The starting design is a 63-residue minibinder modelled against YtrA, an HTH-type transcriptional repressor from the Terrabacteria group. The target sequence may cover just one domain of the protein.

Target sequence: MIHKMSGCFLYIHIADNLRNLILKGDYLPGQKLSSIRLMAKEEGCNPATVYRAFKLLEQEGFVYTQNRKGYFVTNNLLKLGTLRKKELRKLTKEFIEKLNLLGYSNKEIGELLERYSNSSL

Starting design: NNEEEDEEKDEELEELVDMLIMAVYLYPQGDDDGDDDDDAAAIEALRFFIDHPEKLIDFLEQQ

Backbone model:
């Protein structure tokens, strides 16, 4: 039923929030993240959940770990740019799929956006 | 209703829609030279309208 999705959301939700903050620039390149224990306390969740979120972000290239000193936002600016473009592609697909679920075809979506874009010129 | 939502709200929504249009039209063409600030703004707009698609539709149909 509906509630089965909640367990799946928790570490993904934490990772999504952190990813967004990194991509917005609220976390700076090279910045150290809060410890897993502290973040778990703030989120009210198991530290293993936060660890899974950090591992996901590490696998995606958003953060790295440095010899038991914690997790840090990547300081590779070119990689951050690539990661932003990848996220942009992913979210554009999700946006189109959301409108498709609401009953809009891809053609209708394009026509709505083109009509507005042309009228604002 | 119309007392406080006037120009400020419309301007914020217009900026989000403009960033959304950039993402939708430029991204599929593969020629996006957008800088990191433009990409970040487009991501924010996409996330907003994924969560609030009715606001996009209402805005577009009102215009």
């Amino acid at each position: 039923m509906i509630h089965k999705m909640s367990g799946c959301f928790l570490y993904i939700h934490i990772a999504d929030n952190l990813r967004n903050l990194i991509l917005k620039g609220d976390y700076l390149p090279g910045q150290k993240l809060s410890s897993i224990r502290l973040m778990a306390k703030e989120e009210g969740c198991n530290p293993a959940t936060v660890y899974r979120a950090f591992k996901l972000l590490e696998q995606e290239g958003f953060v790295y770990t440095q010899n038991r000193k914690g997790y840090f936002v990547t300081n590779n600016l070119l990689k951050l740019g690539t990661l932003r473009k990848k996220e942009l592609r992913k979210l554009t697909k999700e946006f189109i799929e959301k409108l498709n679920l609401l009953g809009y075809s891809n053609k209708e979506i394009g026509e709505l956006l083109e009509r507005y874009s042309n009228s604002s010129l | 209703n119309n007392e406080e939502e006037d120009e400020e709200k419309d301007e914020e929504l217009e900026e989000l829609v403009d960033m959304l249009i950039m993402a939708v039209y430029l991204y599929p063409q593969g020629d996006d030279d957008g800088d990191d600030d433009d990409d970040a703004a487009a991501i924010e707009a996409l996330r907003f309208f994924i969560d609030h698609p009715e606001k996009l539709i209402d805005f577009l149909e009102q215009q």

The binder sits against a mostly helical face of the target. In its helix 1, L20 and V24 rest on target F95, while V17 and I21 meet target Y116. In helix 3, I43, L46, F49 and I50 cover a patch around target L88, L91 and F95, and D39 and R47 form salt bridges with target K85 and E87. Helix 4 runs past target L102, Y104 and Y116.

All structures and binding outcomes here are computed, and none has been measured. Each variant is made from the best design so far and compared with it.

## Variant 1: V24W

Once V24W is made in helix 1, the predicted interaction with the target is preserved. Valine touches target F95, while the much larger tryptophan also reaches target I96, I109, G110 and L113. There is room for the ring, but the wider contact brings no clear gain, and valine stays.

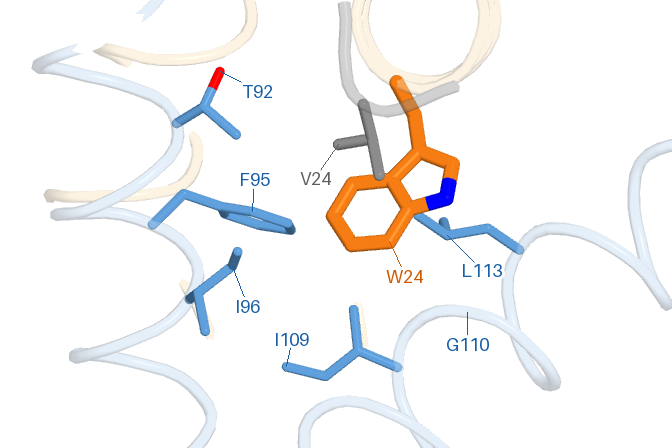
V24W near target F95, I96, I109 and L113, with the old side chain gray, the new one orange and target residues blue. These views use one predicted model apiece and draw its polar contacts as dashes; only those that persist from model to model count as bonds in the text.

## Variant 2: F59L

In this binder, F59L reduces predicted binding. Both side chains lie against target Y116 from helix 4, and the variant adds a hydrogen bond between binder E61 and target Y104. An aromatic ring probably suits the tyrosine better than the smaller leucine does, so F59 is kept.

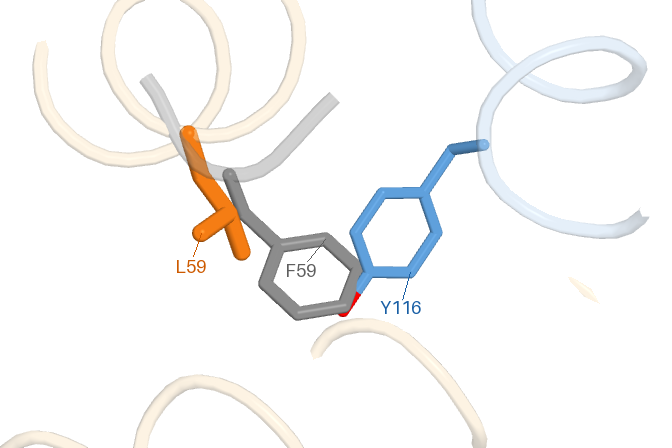
F59L beside target Y116.

## Variant 3: I57N

Taken on its own, I57N appears to disfavor binding strongly in the prediction. Isoleucine in helix 4 rests against target Y104, and with asparagine the binder cannot be placed reliably. A polar amide is probably a poor match for this leucine- and tyrosine-lined patch. I57 stays.

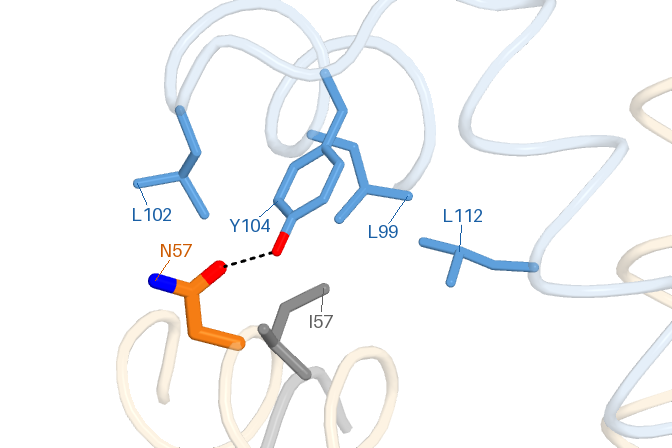
I57N among target L99, L102, Y104 and L112.

## Variant 4: L20Y, I21N and A40E

Once L20Y, I21N and A40E are made, the predicted interaction is badly undermined. In helix 1, L20 lies against target F95 and I21 against target L113 and Y116, while A40 in helix 3 only grazes target L23 and R84. The variant has no dependable bound position. Added bulk and polarity at nonpolar contacts may be responsible, but the replacements cannot be judged separately, and none is kept.

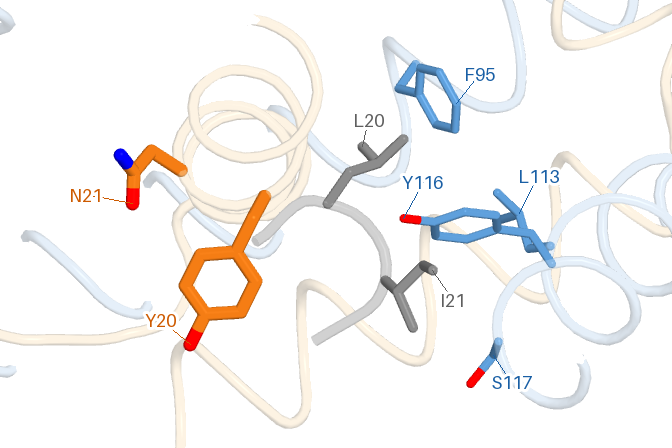
L20Y and I21N near target F95, L113 and Y116, with the variant laid onto the earlier design's pose.

## Variant 5: E14D, L20I and L26R

In this binder, E14D, L20I and L26R together boost predicted binding. All lie in helix 1. E14 only brushes target Y116, whereas D14 forms a salt bridge with target R89. I20 keeps leucine's contact with target F95 and adds target T92, I96 and L113. R26 meets target Y116, where L26 has no consistent partner.

The helix now sits differently, with binder I21 facing target L88, R89 and T92. A better nonpolar fit and the new charge pair may both help, though no single replacement can take the credit. This variant becomes the best design so far.

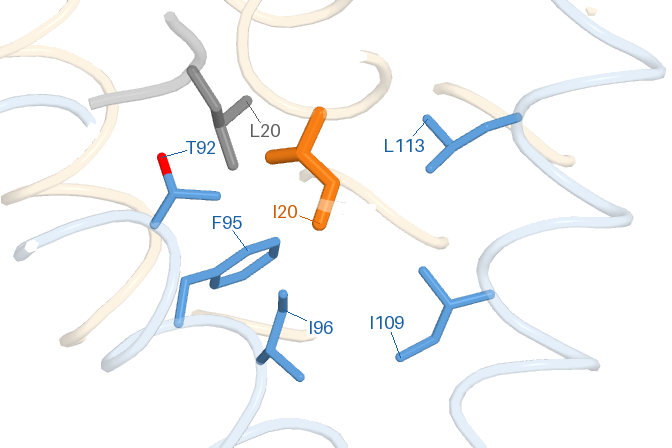
L20I among target T92, F95, I96 and L113, with the old binder laid onto the new pose.

## Variant 6: I21L

Taken on its own, I21L appears to be binding-neutral in the prediction. Isoleucine touches target L88, R89 and T92, and leucine retains only L88. Binder L13 picks up target I96, which may offset the loss. I21 is kept.

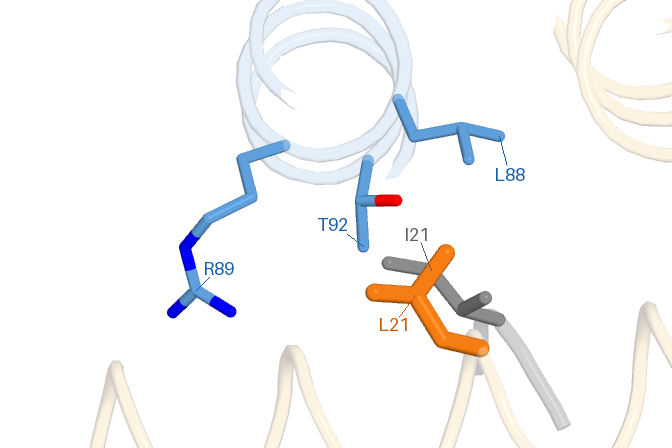
I21L beside target L88, R89 and T92.

## Variant 7: L16R

Once L16R is made in helix 1, the predicted interaction is strengthened. Leucine contacts target I96, N106 and I109. Arginine gives up I96, keeps the others and extends to target G110 and L113. No salt bridge appears, so the gain may come from a long side chain lying along the target helix with its charged tip exposed to water. The variant is the new best design so far.

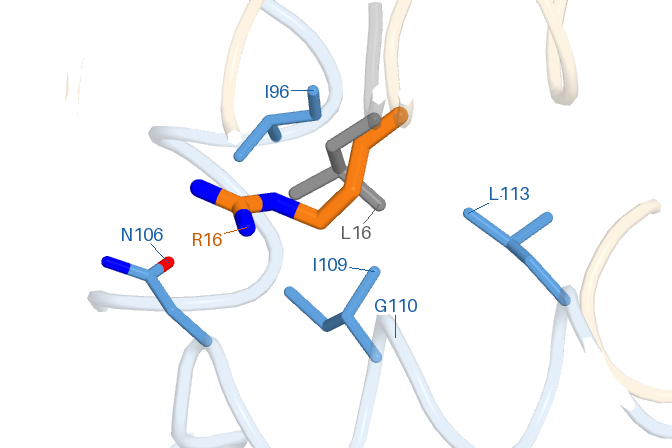
L16R near target I96, N106, I109, G110 and L113.

## Variant 8: L46M

In this binder, L46M does not appreciably alter predicted binding. Leucine in helix 3 touches target L91 and T92, and the flexible methionine adds target L88 and F95. Meanwhile binder D39 loses target L88 and binder I43 loses target L91, so the packing seems mainly to be redistributed. L46 stays.

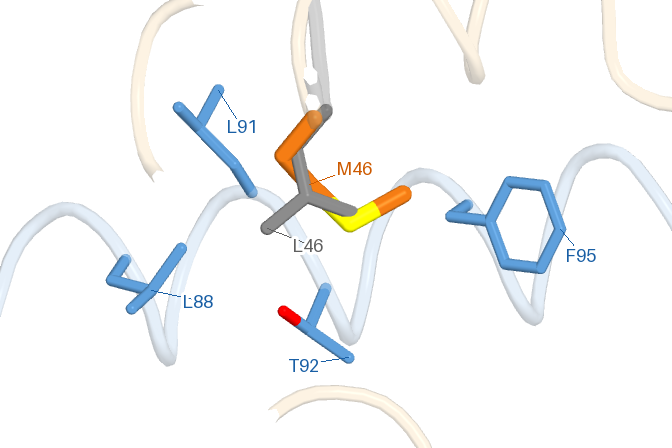
L46M among target L88, L91, T92 and F95.

## Variant 9: Y25L

Taken on its own, Y25L appears to disfavor binding in the prediction. Tyrosine in helix 1 only skims target K85 and L88, and leucine makes no lasting contact. Binder V17 also loses target K93, and binder I21 loses target R89 and T92. The ring may help seat the helix, so its own contacts could understate its role. Y25 is retained.

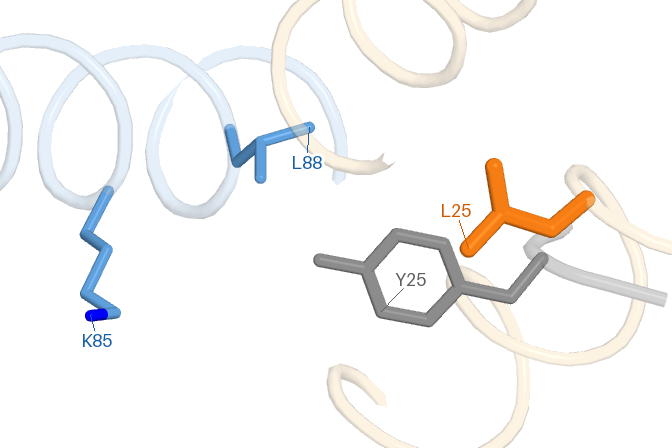
Y25L near target K85 and L88.

## Variant 10: R16K

Once R16K is made, the predicted interaction is about the same as in the best design so far. Lysine keeps arginine's contacts with target N106 and L113 but drops I109 and G110. Both residues are long and positively charged, which may matter more than the exact contacts. R16 remains.

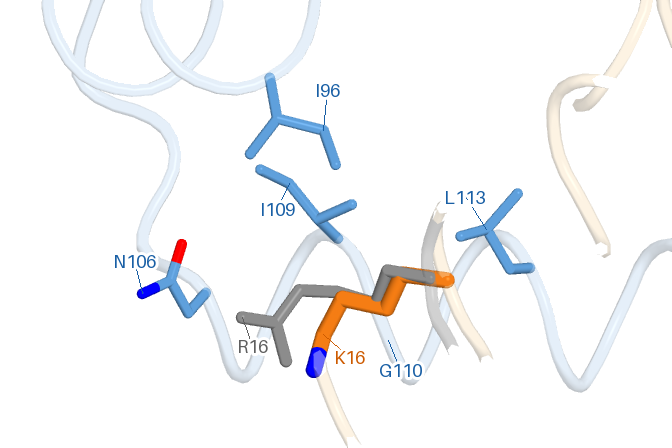
R16K near target N106, I109, G110 and L113.

## Variant 11: E15R, D39K and E61K

In this binder, E15R, D39K and E61K together sharply reduce predicted binding. Neither residue at position 15 in helix 1 holds on to the target. K39 in helix 3 still touches target R84 and L88, but the salt bridge with target K85 is gone. K61 in helix 4 hydrogen-bonds to target Y104, where E61 only grazes target L112.

The binder shifts, and its R16 leaves target N106, I109 and L113. Repulsion between binder K39 and target R84 and K85 is a plausible cause, though it is not tested alone. None of the replacements is kept.

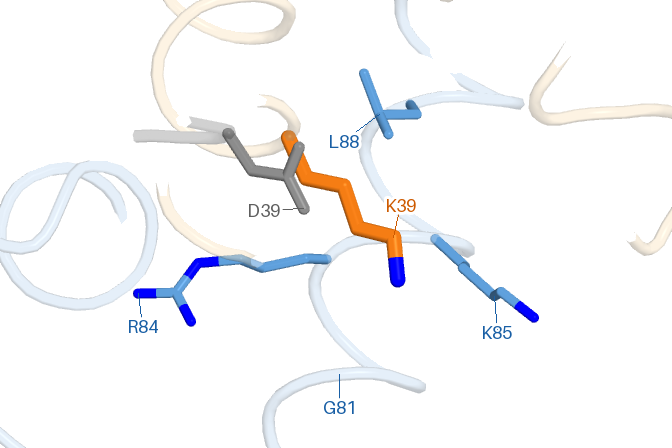
D39K beside target R84, K85 and L88.

## Variant 12: E61D

Taken on its own, E61D appears to be binding-neutral in the prediction. The shorter aspartate rests against target L112, which glutamate only brushes. The charge is unchanged, and an acid probably gains little from touching a leucine. E61 stays.

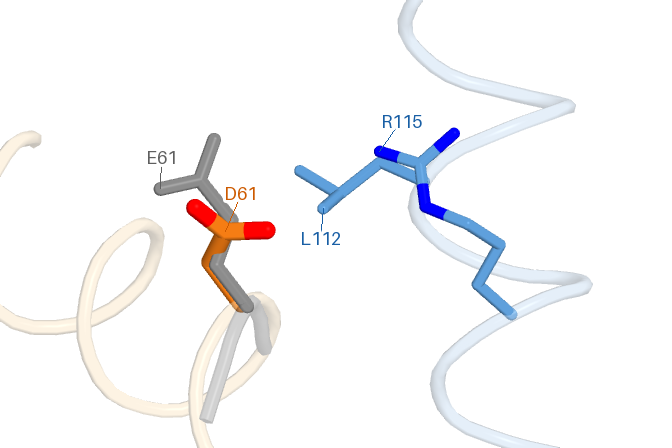
E61D near target L112 and R115.

## Variant 13: I20Q, L46I and R47A

Once I20Q, L46I and R47A are made, the predicted interaction is severely undermined, and no reliable complex emerges. Glutamine puts a polar group where binder I20 meets target T92, F95, I96 and L113. Isoleucine changes the branching where binder L46 meets target L91 and T92. Alanine cannot make the hydrogen bond to target N20 or the salt bridge to target E87 that binder R47 provides. Any of these could contribute, and none is carried forward.

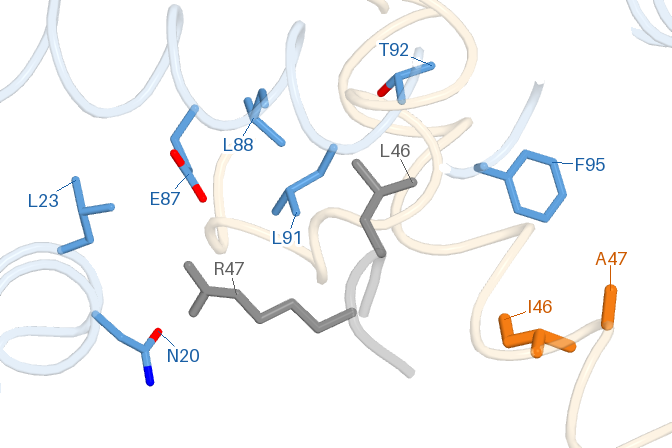
L46I and R47A near target N20, E87, L91 and T92, with the variant laid onto the earlier design's pose.

## Variant 14: R16T

In this binder, R16T reduces predicted binding. Arginine lies along target N106, I109, G110 and L113, while the short threonine only skims target I96, I109 and L113. With the leucine and lysine results, this suggests that the position needs reach, positive charge or both. R16 is kept.

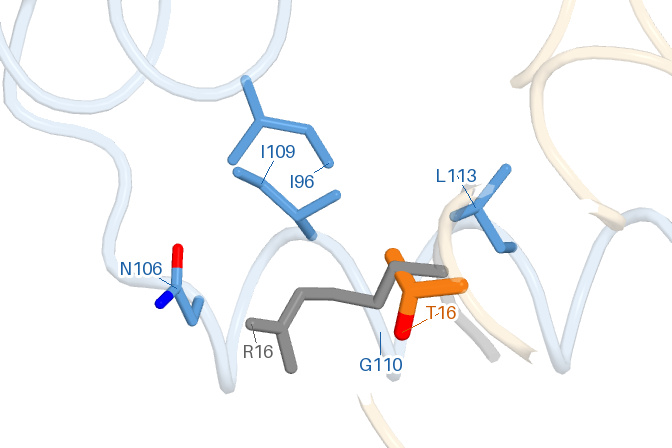
R16T near target I96, N106, I109 and L113.

## Variant 15: E15R

Taken on its own, E15R appears to be binding-neutral in the prediction. Arginine forms a salt bridge with target E114, where glutamate has no regular partner, and binder I50 loses target E94. An exposed charge pair may add little because water competes for it. The result also points toward D39K or E61K, or the combination, as the cause of the loss in variant 11. E15 stays.

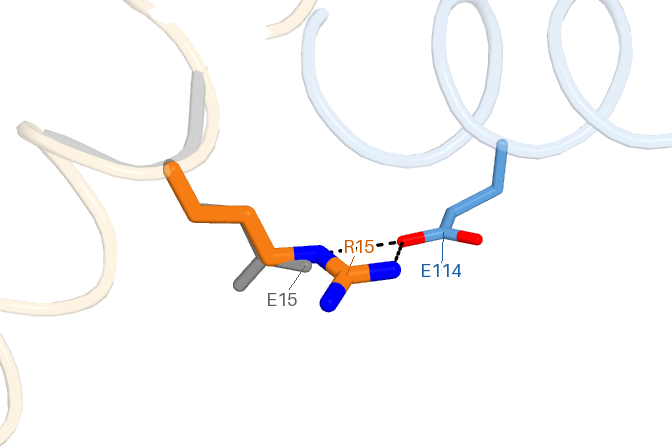
E15R beside target E114.

## Variant 16: Q63S

Once Q63S is made, the predicted interaction is essentially preserved. Glutamine at the binder's C-terminus touches target Y116, and the shorter serine makes no sustained contact. This terminal contact seems dispensable, but with no gain Q63 remains.

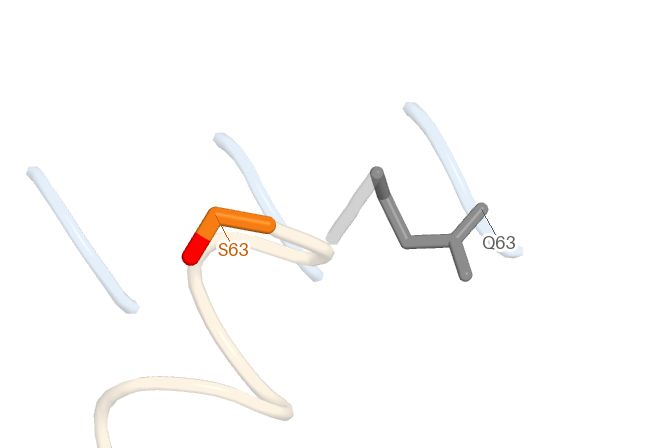
Q63S, with the old binder laid onto the new pose and no target residue close enough to be drawn.

## Variant 17: R26Q

In this binder, R26Q does not noticeably alter predicted binding. By now arginine only grazes target Y116. Glutamine hydrogen-bonds to it, while binder I57 loses target L112. A positive charge seems unnecessary here, though R26 stays.

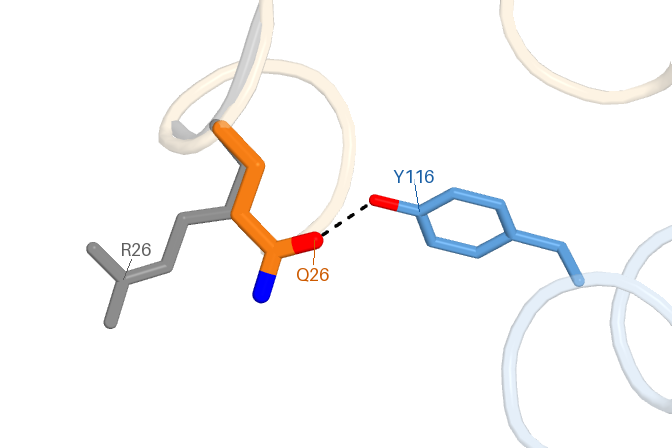
R26Q beside target Y116.

## Variant 18: F49V

Taken on its own, F49V appears to disfavor binding strongly in the prediction. Valine in helix 3 still touches target F95, as phenylalanine does, but the binder shifts. Its R16 leaves target N106, I109 and L113, while its D14 and V17 move to target Y116 and its I21 to target L113. The large ring probably fills space that keeps the binder's helices in position. F49 is retained.

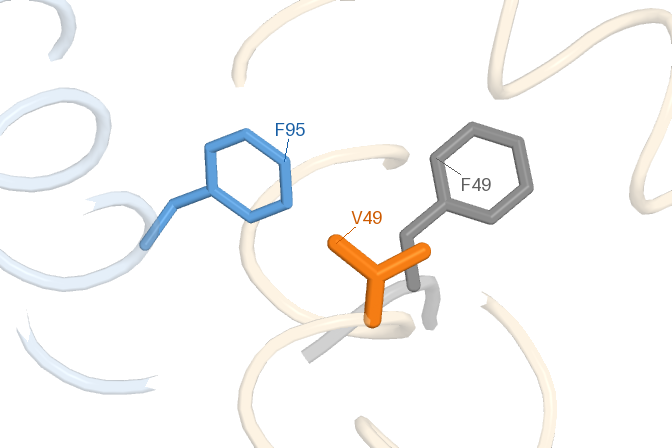
F49V beside target F95.

## The final design

The best design overall is variant 7, which carries E14D, L16R, L20I and L26R. It is predicted to bind far better than the starting design, and its interface is modelled with confidence.

Final design: NNEEEDEEKDEELDERVDMIIMAVYRYPQGDDDGDDDDDAAAIEALRFFIDHPEKLIDFLEQQ

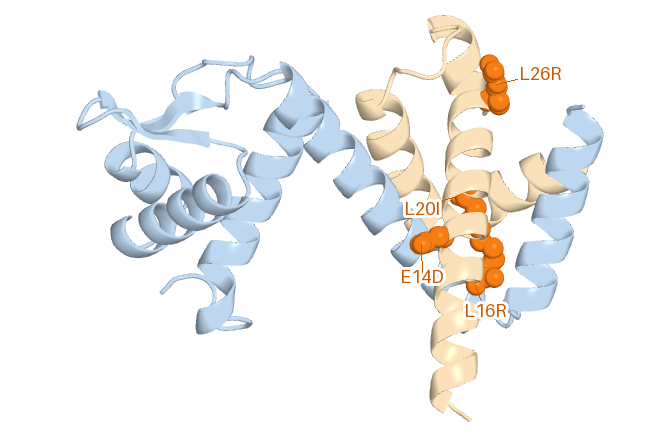
The whole final complex, with the target pale blue, the binder pale orange and the side chains that differ from the start as orange spheres.

## What this target wants from a binder

The predictions favor a nonpolar center over target L88, L91, T92, F95, I96 and L113, supplied by binder I20, I21, I43, L46, F49, I50 and L56. They favor a large aromatic residue at binder position 49, another at 59 against target Y116, and a hydrophobic one at 57, near target L99 and L112. Tyrosine is preferred to leucine at 25 despite its light contact. Position 16 does best with a long, positively charged side chain, arginine or lysine, reaching target N106 and L113.

Around this center, the favored design pairs binder D14 and D18 with target R89, binder D39 with target K85, and binder R47 with target E87, although none of these pairs is tested alone. Binder positions 15, 26, 61 and 63 tolerate the single replacements tried, as do 21 and 46 for similar hydrophobic residues.

The predictions argue against shrinking the binder's aromatic residues, shortening position 16 or putting a polar residue at 57. Polar residues at 20 or 21 and a positive charge at 39 also look risky, though that evidence comes only from combined replacements. Extra contacts alone are no guarantee of stronger predicted binding, and the variants that unsettle the binder's placement lose the most.